Engineer: The target is a DUF7691 family protein from Nocardia yamanashiensis: MSYAVMPYAVDVNRIRAAVDAGTSFPDGYAFKDFCAAEGAMLANEGWWGMRSAYFDVVDAALSELGAGFKVSHLVFSGAPVSVPVEDFPVIGYVGNDRVGEYADALAALDLGGVDAGVRESITQLREWFEDCRARGTGWVSFYH

The starting minibinder is: GLSEATREAEGRDFLRNLAEQFRRLNRRIERAERRGDERDLRRAQGIYALYRYAFLKSGYSAEEVRRYASPEELEYLEEFIEEQ

Computed backbone of the complex, before any changes:
Amino acid sequence: MSYAVMPYAVDVNRIRAAVDAGTSFPDGYAFKDFCAAEGAMLANEGWWGMRSAYFDVVDAALSELGAGFKVSHLVFSGAPVSVPVEDFPVIGYVGNDRVGEYADALAALDLGGVDAGVRESITQLREWFEDCRARGTGWVSFYH
Amino acid sequence: GLSEATREAEGRDFLRNLAEQFRRLNRRIERAERRGDERDLRRAQGIYALYRYAFLKSGYSAEEVRRYASPEELEYLEEFIEEQ
Repeated sequence: MSYAVMPYAVDVNRIRAAVDAGTSFPDGYAFKDFCAAEGAMLANEGWWGMRSAYFDVVDAALSELGAGFKVSHLVFSGAPVSVPVEDFPVIGYVGNDRVGEYADALAALDLGGVDAGVRESITQLREWFEDCRARGTGWVSFYH
Repeated sequence: GLSEATREAEGRDFLRNLAEQFRRLNRRIERAERRGDERDLRRAQGIYALYRYAFLKSGYSAEEVRRYASPEELEYLEEFIEEQ
């Protein structure tokens, strides 16, 4: 059984404004479709075909590198608005004003000693948050 | 690193989501048990284990959980604090 993290650069303020204007999301996949329509999907090759235990592998590496956060916290942090989810997708987000801190923390890491597969995944995390910062958006992910 | 404000905001979001999921999953497990729905029971227990594992590996101390989670949210998290 293997899944993927499917990340989007999307303006979290726009998400909240849509809900304030009467948009509702009947499930997590409806919310994912909204993020795809209003934002952009980010490249996720380093996060394909993985099991949930892989979050521990990446988190262990991030801890050794002194990143100061865990990817599992991000992926499991929930949606920025109310979204009913019975099982999947597992939703996580980082708001527009916080992506820069993650981008800086990831940019500071020295990946030279990291196993190649894990290095690819962390490099992609770095790319995600830098892309979101450059766009002035947040980051929203769907694990399914 | 992350600022303390960002760490707190991320912690509150994470714990709120987990408490909500534990609430929903507890109800789903109870319903599946009552109905004898073995497939749904196994599915719900698997997802519960996923969230439980995410919480236990989170590294938030019992003190942090009590500080960040609301009283309502704590109702669904306290059994896991005691396991730490």

Analyst: Every structure and binding outcome here is computed, and none comes from a measurement.

Engineer: Is L2→N + D13→V predicted to strengthen binding?

Analyst: No, it probably weakens it greatly. In the starting template, the binder's loop residue L2 rests against target F69, E101 and Y102, while D13, in the first helix, hydrogen-bonds to target Y93 and forms a salt bridge with R98. The candidate has no reliable placement. Making a greasy contact polar could be costly, as could making a charged one greasy, but the effects can't be separated.

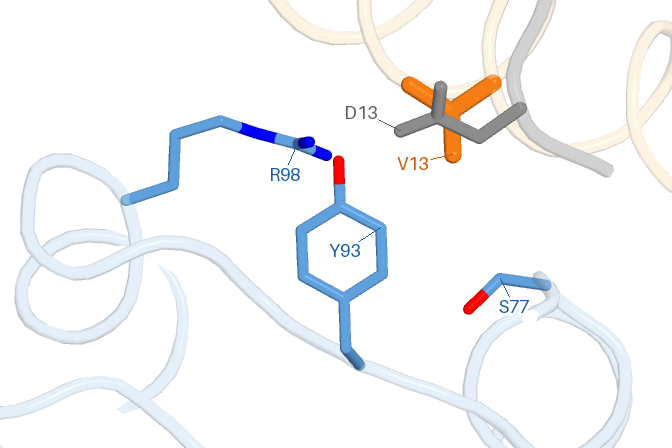
D13→V beside target S77, Y93 and R98, with the old side chain gray, the new one orange and target residues blue. Only one of the repeated predictions is pictured each time, with dashes for its possible hydrogen bonds; the text goes by what most predictions agree on, which may be fewer bonds.

Engineer: Does R43→Y leave predicted binding unchanged?

Analyst: No, modelled binding goes down. R43, in the binder's second helix, forms a salt bridge with target D87. Tyrosine still touches D87, but a bulky, uncharged ring may be an awkward neighbour for that carboxylate. The starting design remains the template.

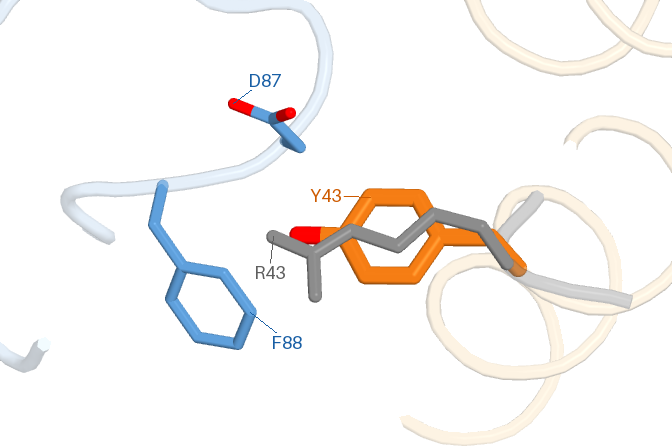
R43→Y near target D87 and F88.

Engineer: Good or bad for predicted binding: D13→T + R43→E?

Analyst: Bad, by a wide margin. Threonine still touches target Y93 but loses the hydrogen bond to it and the salt bridge with R98. E43 makes no lasting contact, plausibly because target D87 repels it. Binder E10 also loses its salt bridge to R98, though T6 gains a hydrogen bond there. Either swap could be responsible, and neither is kept.

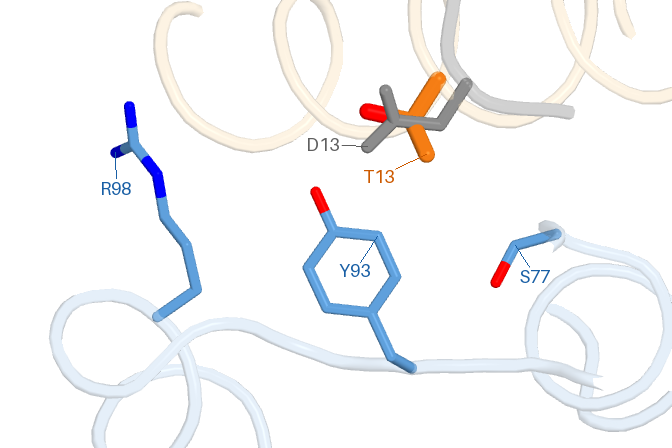
D13→T with target S77, Y93 and R98.

Engineer: Were the binder to carry F14→I + Y51→F, how would it fare against the template?

Analyst: Likely worse. Binder F14, in the first helix, lies against target H73, F76 and S77, and the smaller isoleucine misses S77. In the second helix, F51 keeps the tyrosine's contacts with target F76 and V90. Binder E10 and D13 both lose their salt bridges to target R98, while T6 and E10 find new hydrogen bonds. Poorer filling at position 14 is one possible cause, but it isn't isolated.

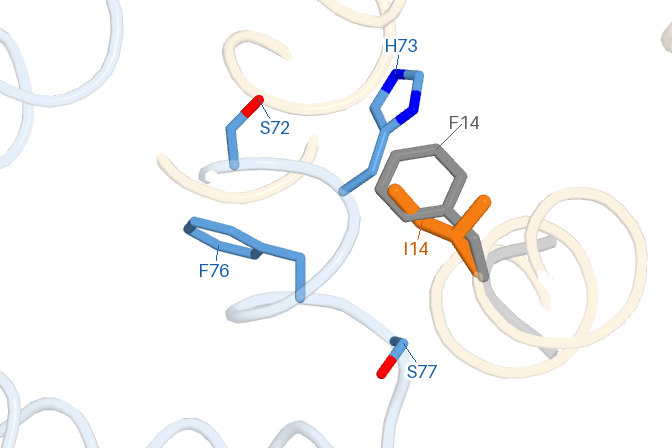
F14→I among target S72, H73, F76 and S77.

Engineer: Does T6→V + N17→D strengthen the binder's modelled hold on the target?

Analyst: No, it is predicted to get much weaker, with no dependable bound arrangement. Both positions are in the first helix. T6 hydrogen-bonds to target E101, and N17 to the backbone of target F76. The swaps roughly preserve shape, yet valine lacks the hydroxyl and aspartate replaces an amide with a charge. Losing either hydrogen-bond donor might matter.

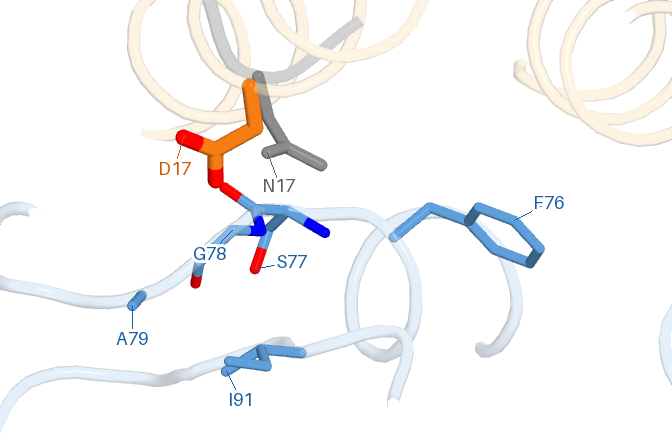
N17→D laid onto the template's pose, near target F76, S77 and G78.

Engineer: Rate T6→I + R24→E in the predictions: helps, hurts, or neutral?

Analyst: It hurts badly, and the candidate's position on the target is uncertain. Isoleucine can't reproduce T6's hydrogen bond to target E101. R24, further along the first helix, touches target P84 and hydrogen-bonds to the backbone of V85. Glutamate there would bring negative charge near target E86 and D87. Both are plausible liabilities, and the template stands.

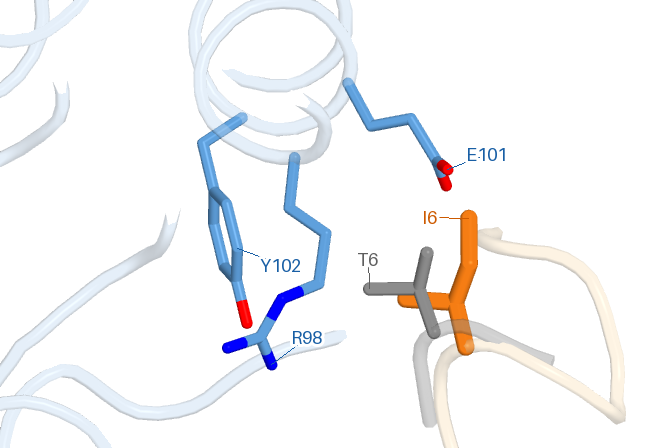
T6→I laid onto the template's pose, beside target R98, E101 and Y102.

Engineer: Is D13→W + N17→E likely to strengthen binding?

Analyst: No, it probably weakens it sharply. W13 touches target S77 and Y93 and hydrogen-bonds to the S77 backbone, but gives up aspartate's bonds to Y93 and R98. E17 stays against target S77 and G78 without the hydrogen bond to F76. Tryptophan's bulk or glutamate's charge may suit this patch poorly, though the pairing hides which.

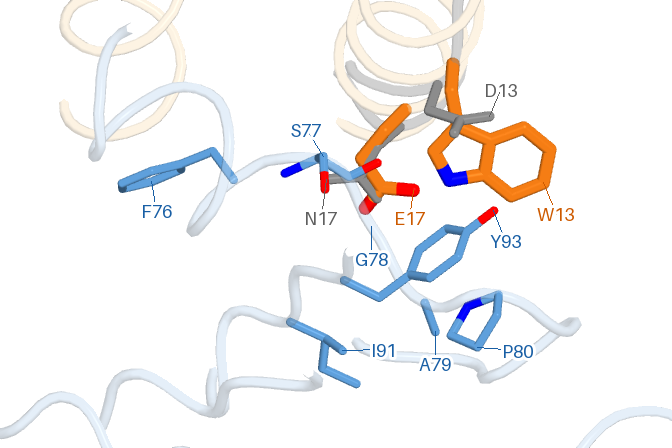
D13→W + N17→E around target F76, S77, G78 and Y93.

Engineer: Does N17→H leave predicted binding unchanged?

Analyst: No, computed binding goes up, and this candidate becomes the template. Histidine keeps the contacts with target S77 and G78 but drops the hydrogen bond to the F76 backbone. Elsewhere, binder I47 gains contact with target F88, and D13 lets go of Y93. These changes don't clearly explain the gain, but they suggest that the F76 bond isn't indispensable.

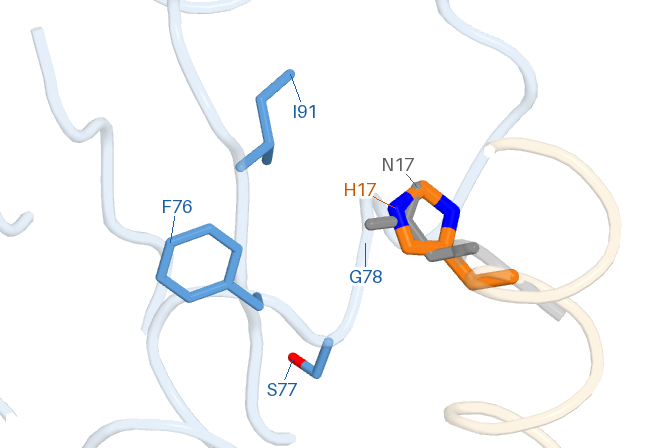
N17→H next to target F76, S77 and G78.

Engineer: Good or bad for predicted binding: H17→N + L18→I?

Analyst: Very good, and this is the new template. N17 recovers its hydrogen bond to the target's F76 backbone. That reversal leaves L18→I as the only difference from the start, so the gain over the start belongs to isoleucine. Yet L18, in the first helix, only grazes target F76, and I18 makes no consistent contact.

The branched side chain may instead change how that helix sits. Binder T6 now reaches target Y102, A9 meets R98, and E10 hydrogen-bonds to H73, while E10 slips off R98 and F14 off S77.

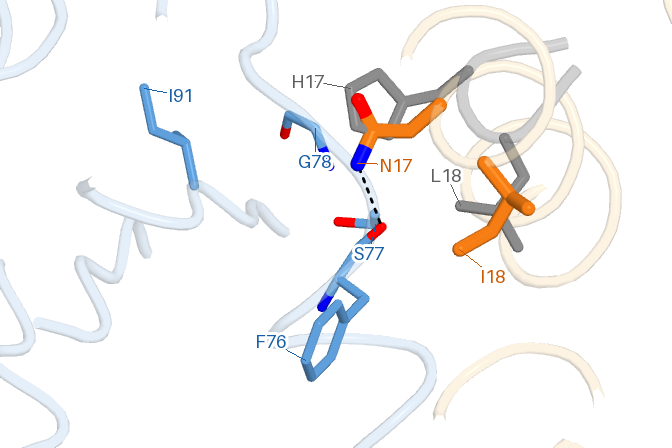
H17→N + L18→I near target F76, S77, G78 and I91.

Engineer: Were the binder to carry L2→E, how would it fare against the template?

Analyst: Likely far worse, with no trustworthy docked structure. Leucine offers a nonpolar surface to the rings of target F69 and Y102, whereas glutamate would put a charge there, beside the acidic E101. As a lone swap, it suggests that this loop position is an important hydrophobic anchor.

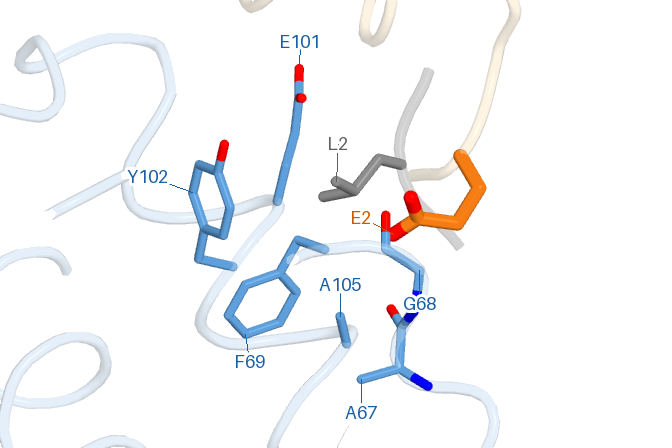
L2→E among target F69, E101 and Y102.

Engineer: With I18 in place, does N17→H strengthen the binder's modelled hold?

Analyst: No, predicted binding gets weaker, so N17 stays. Histidine again touches target S77 and G78 without bonding to F76. Binder F14 regains target S77, but the recently added contacts of T6 with Y102, A9 with R98 and E10 with H73 disappear. The swap that helps beside L18 hurts beside I18, perhaps because histidine disturbs the helix placement that isoleucine favors.

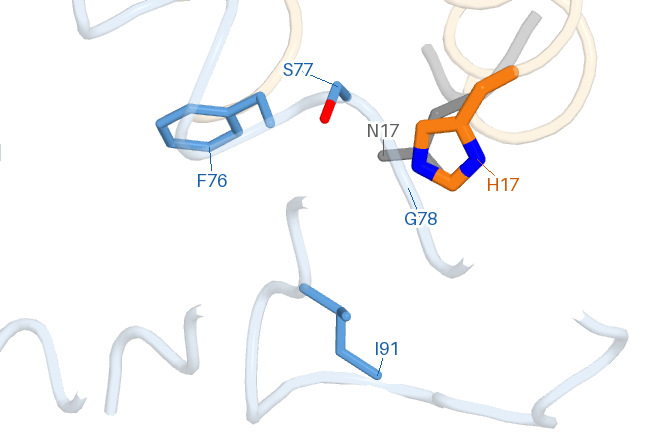
N17→H with target F76, S77, G78 and I91.

Engineer: Rate Y53→L in the predictions: helps, hurts, or neutral?

Analyst: Neutral. Binder Y53, in the second helix, touches and hydrogen-bonds to target D56, and leucine makes no regular contact. Binder K57 forms a salt bridge with D56 instead, which may compensate. The template keeps tyrosine.

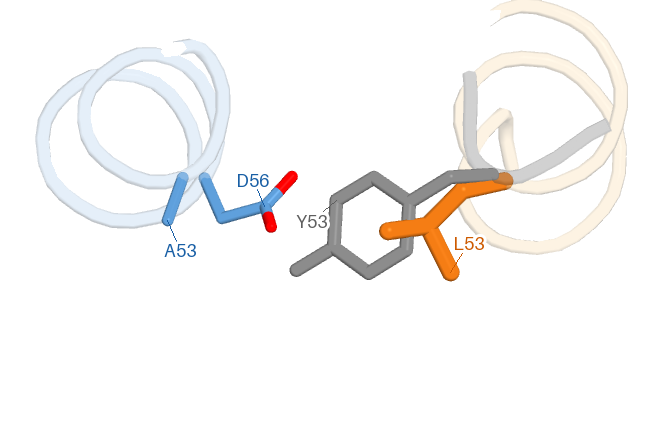
Y53→L opposite target A53 and D56.

Engineer: Is R43→G likely to strengthen binding?

Analyst: No, it is probably neutral, and R43 is retained. Glycine gives up the salt bridge and hardly reaches target D87, so that bridge looks dispensable here, perhaps because binder R28 also pairs with D87 in the template. Tyrosine's earlier penalty may therefore reflect its ring more than the missing charge, although the template has changed since.

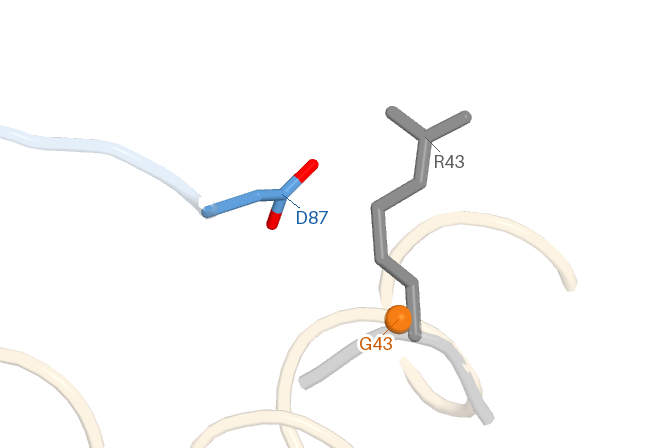
R43→G facing target D87.

Engineer: Does D13→N leave predicted binding unchanged?

Analyst: Yes, essentially unchanged, so D13 stays. Asparagine preserves both the contact and the hydrogen bond with target Y93. In this template D13 has no salt bridge to target R98, so a neutral side chain of similar shape seems sufficient.

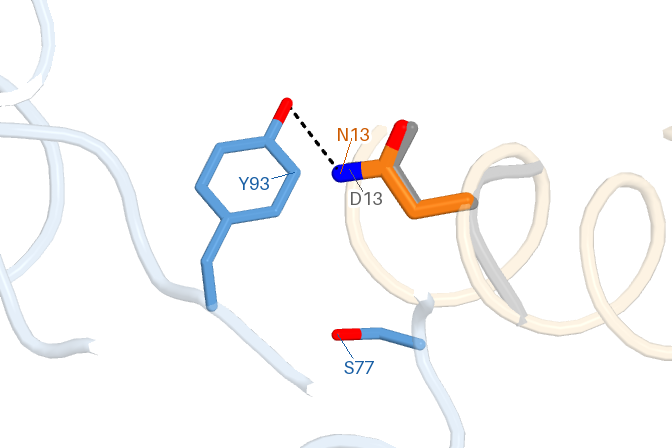
D13→N beside target S77 and Y93.

Engineer: Good or bad for predicted binding: T6→E + I47→E?

Analyst: Very bad, and the candidate has no convincing placement. In the template, T6 hydrogen-bonds to target R98 and E101 and touches Y102, while I47, in the second helix, leans on target D87 and F88. Each glutamate would face a target acid, and E47 would also remove a hydrophobic contact. Repulsion at either site could explain the result.

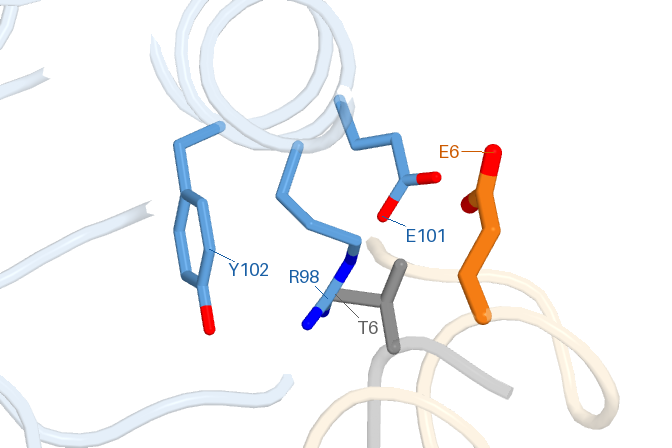
T6→E near target R98, E101 and Y102.

Engineer: Were the binder to carry R24→Y, how would it fare against the template?

Analyst: Likely on par, and the swap isn't adopted. R24 hydrogen-bonds to the backbone of target V85 and E86, whereas tyrosine merely brushes P84, V85 and E86. New contacts may offset the loss: binder R31 forms a salt bridge with E86, L25 touches E86, and N17 settles against target F76.

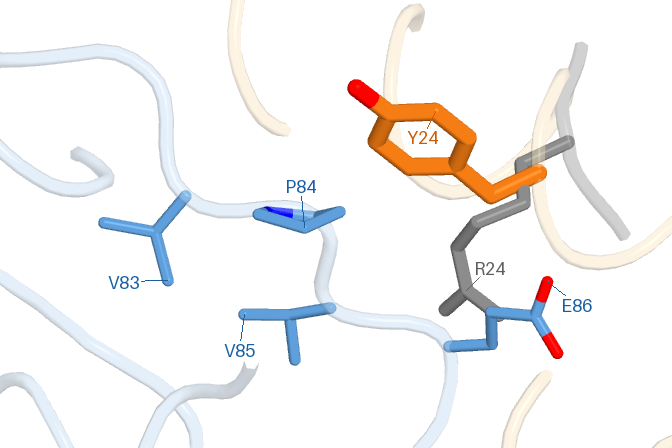
R24→Y along target V83, P84, V85 and E86.

Engineer: Which design comes out best overall?

Analyst: The starting design with only L18→I, which has a confidently modelled interface and far better predicted binding than the start: GLSEATREAEGRDFLRNIAEQFRRLNRRIERAERRGDERDLRRAQGIYALYRYAFLKSGYSAEEVRRYASPEELEYLEEFIEEQ

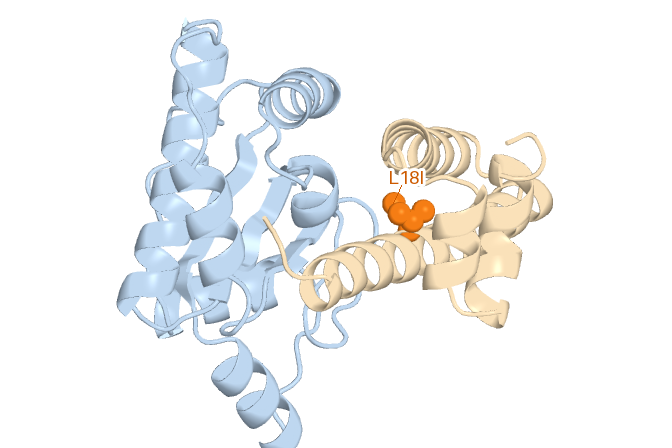
The final complex, with the target pale blue, the binder pale orange and the changed side chain as orange spheres.

Engineer: What does this target want from a binder?

Analyst: The predictions favor a hydrophobic anchor at binder position 2, where leucine meets target F69 and Y102. They also favor isoleucine at 18, which apparently acts indirectly, together with asparagine at 17 bonding to the target's F76 backbone.

The modelled core consists of binder F14, L50, Y51 and A54 around target F76, with I47 against F88, so nonpolar or aromatic side chains look appropriate there. Around it, binder T6 bonds to target R98 and E101, E10 to H73 and Y102, and R28 to E86 and D87. A small hydroxyl seems suitable at 6, although its replacements all come with a second swap. Position 13 accepts aspartate or asparagine against target Y93.

The binder's edges are more forgiving, tolerating tyrosine at 24, glycine at 43 and leucine at 53 individually. The predictions argue against glutamate at 2, tyrosine at 43 and histidine at 17 once I18 is present. On the weaker evidence of paired swaps, they also discourage acids at 6, 17, 24, 43 and 47, most of which lie near the target's own acidic residues.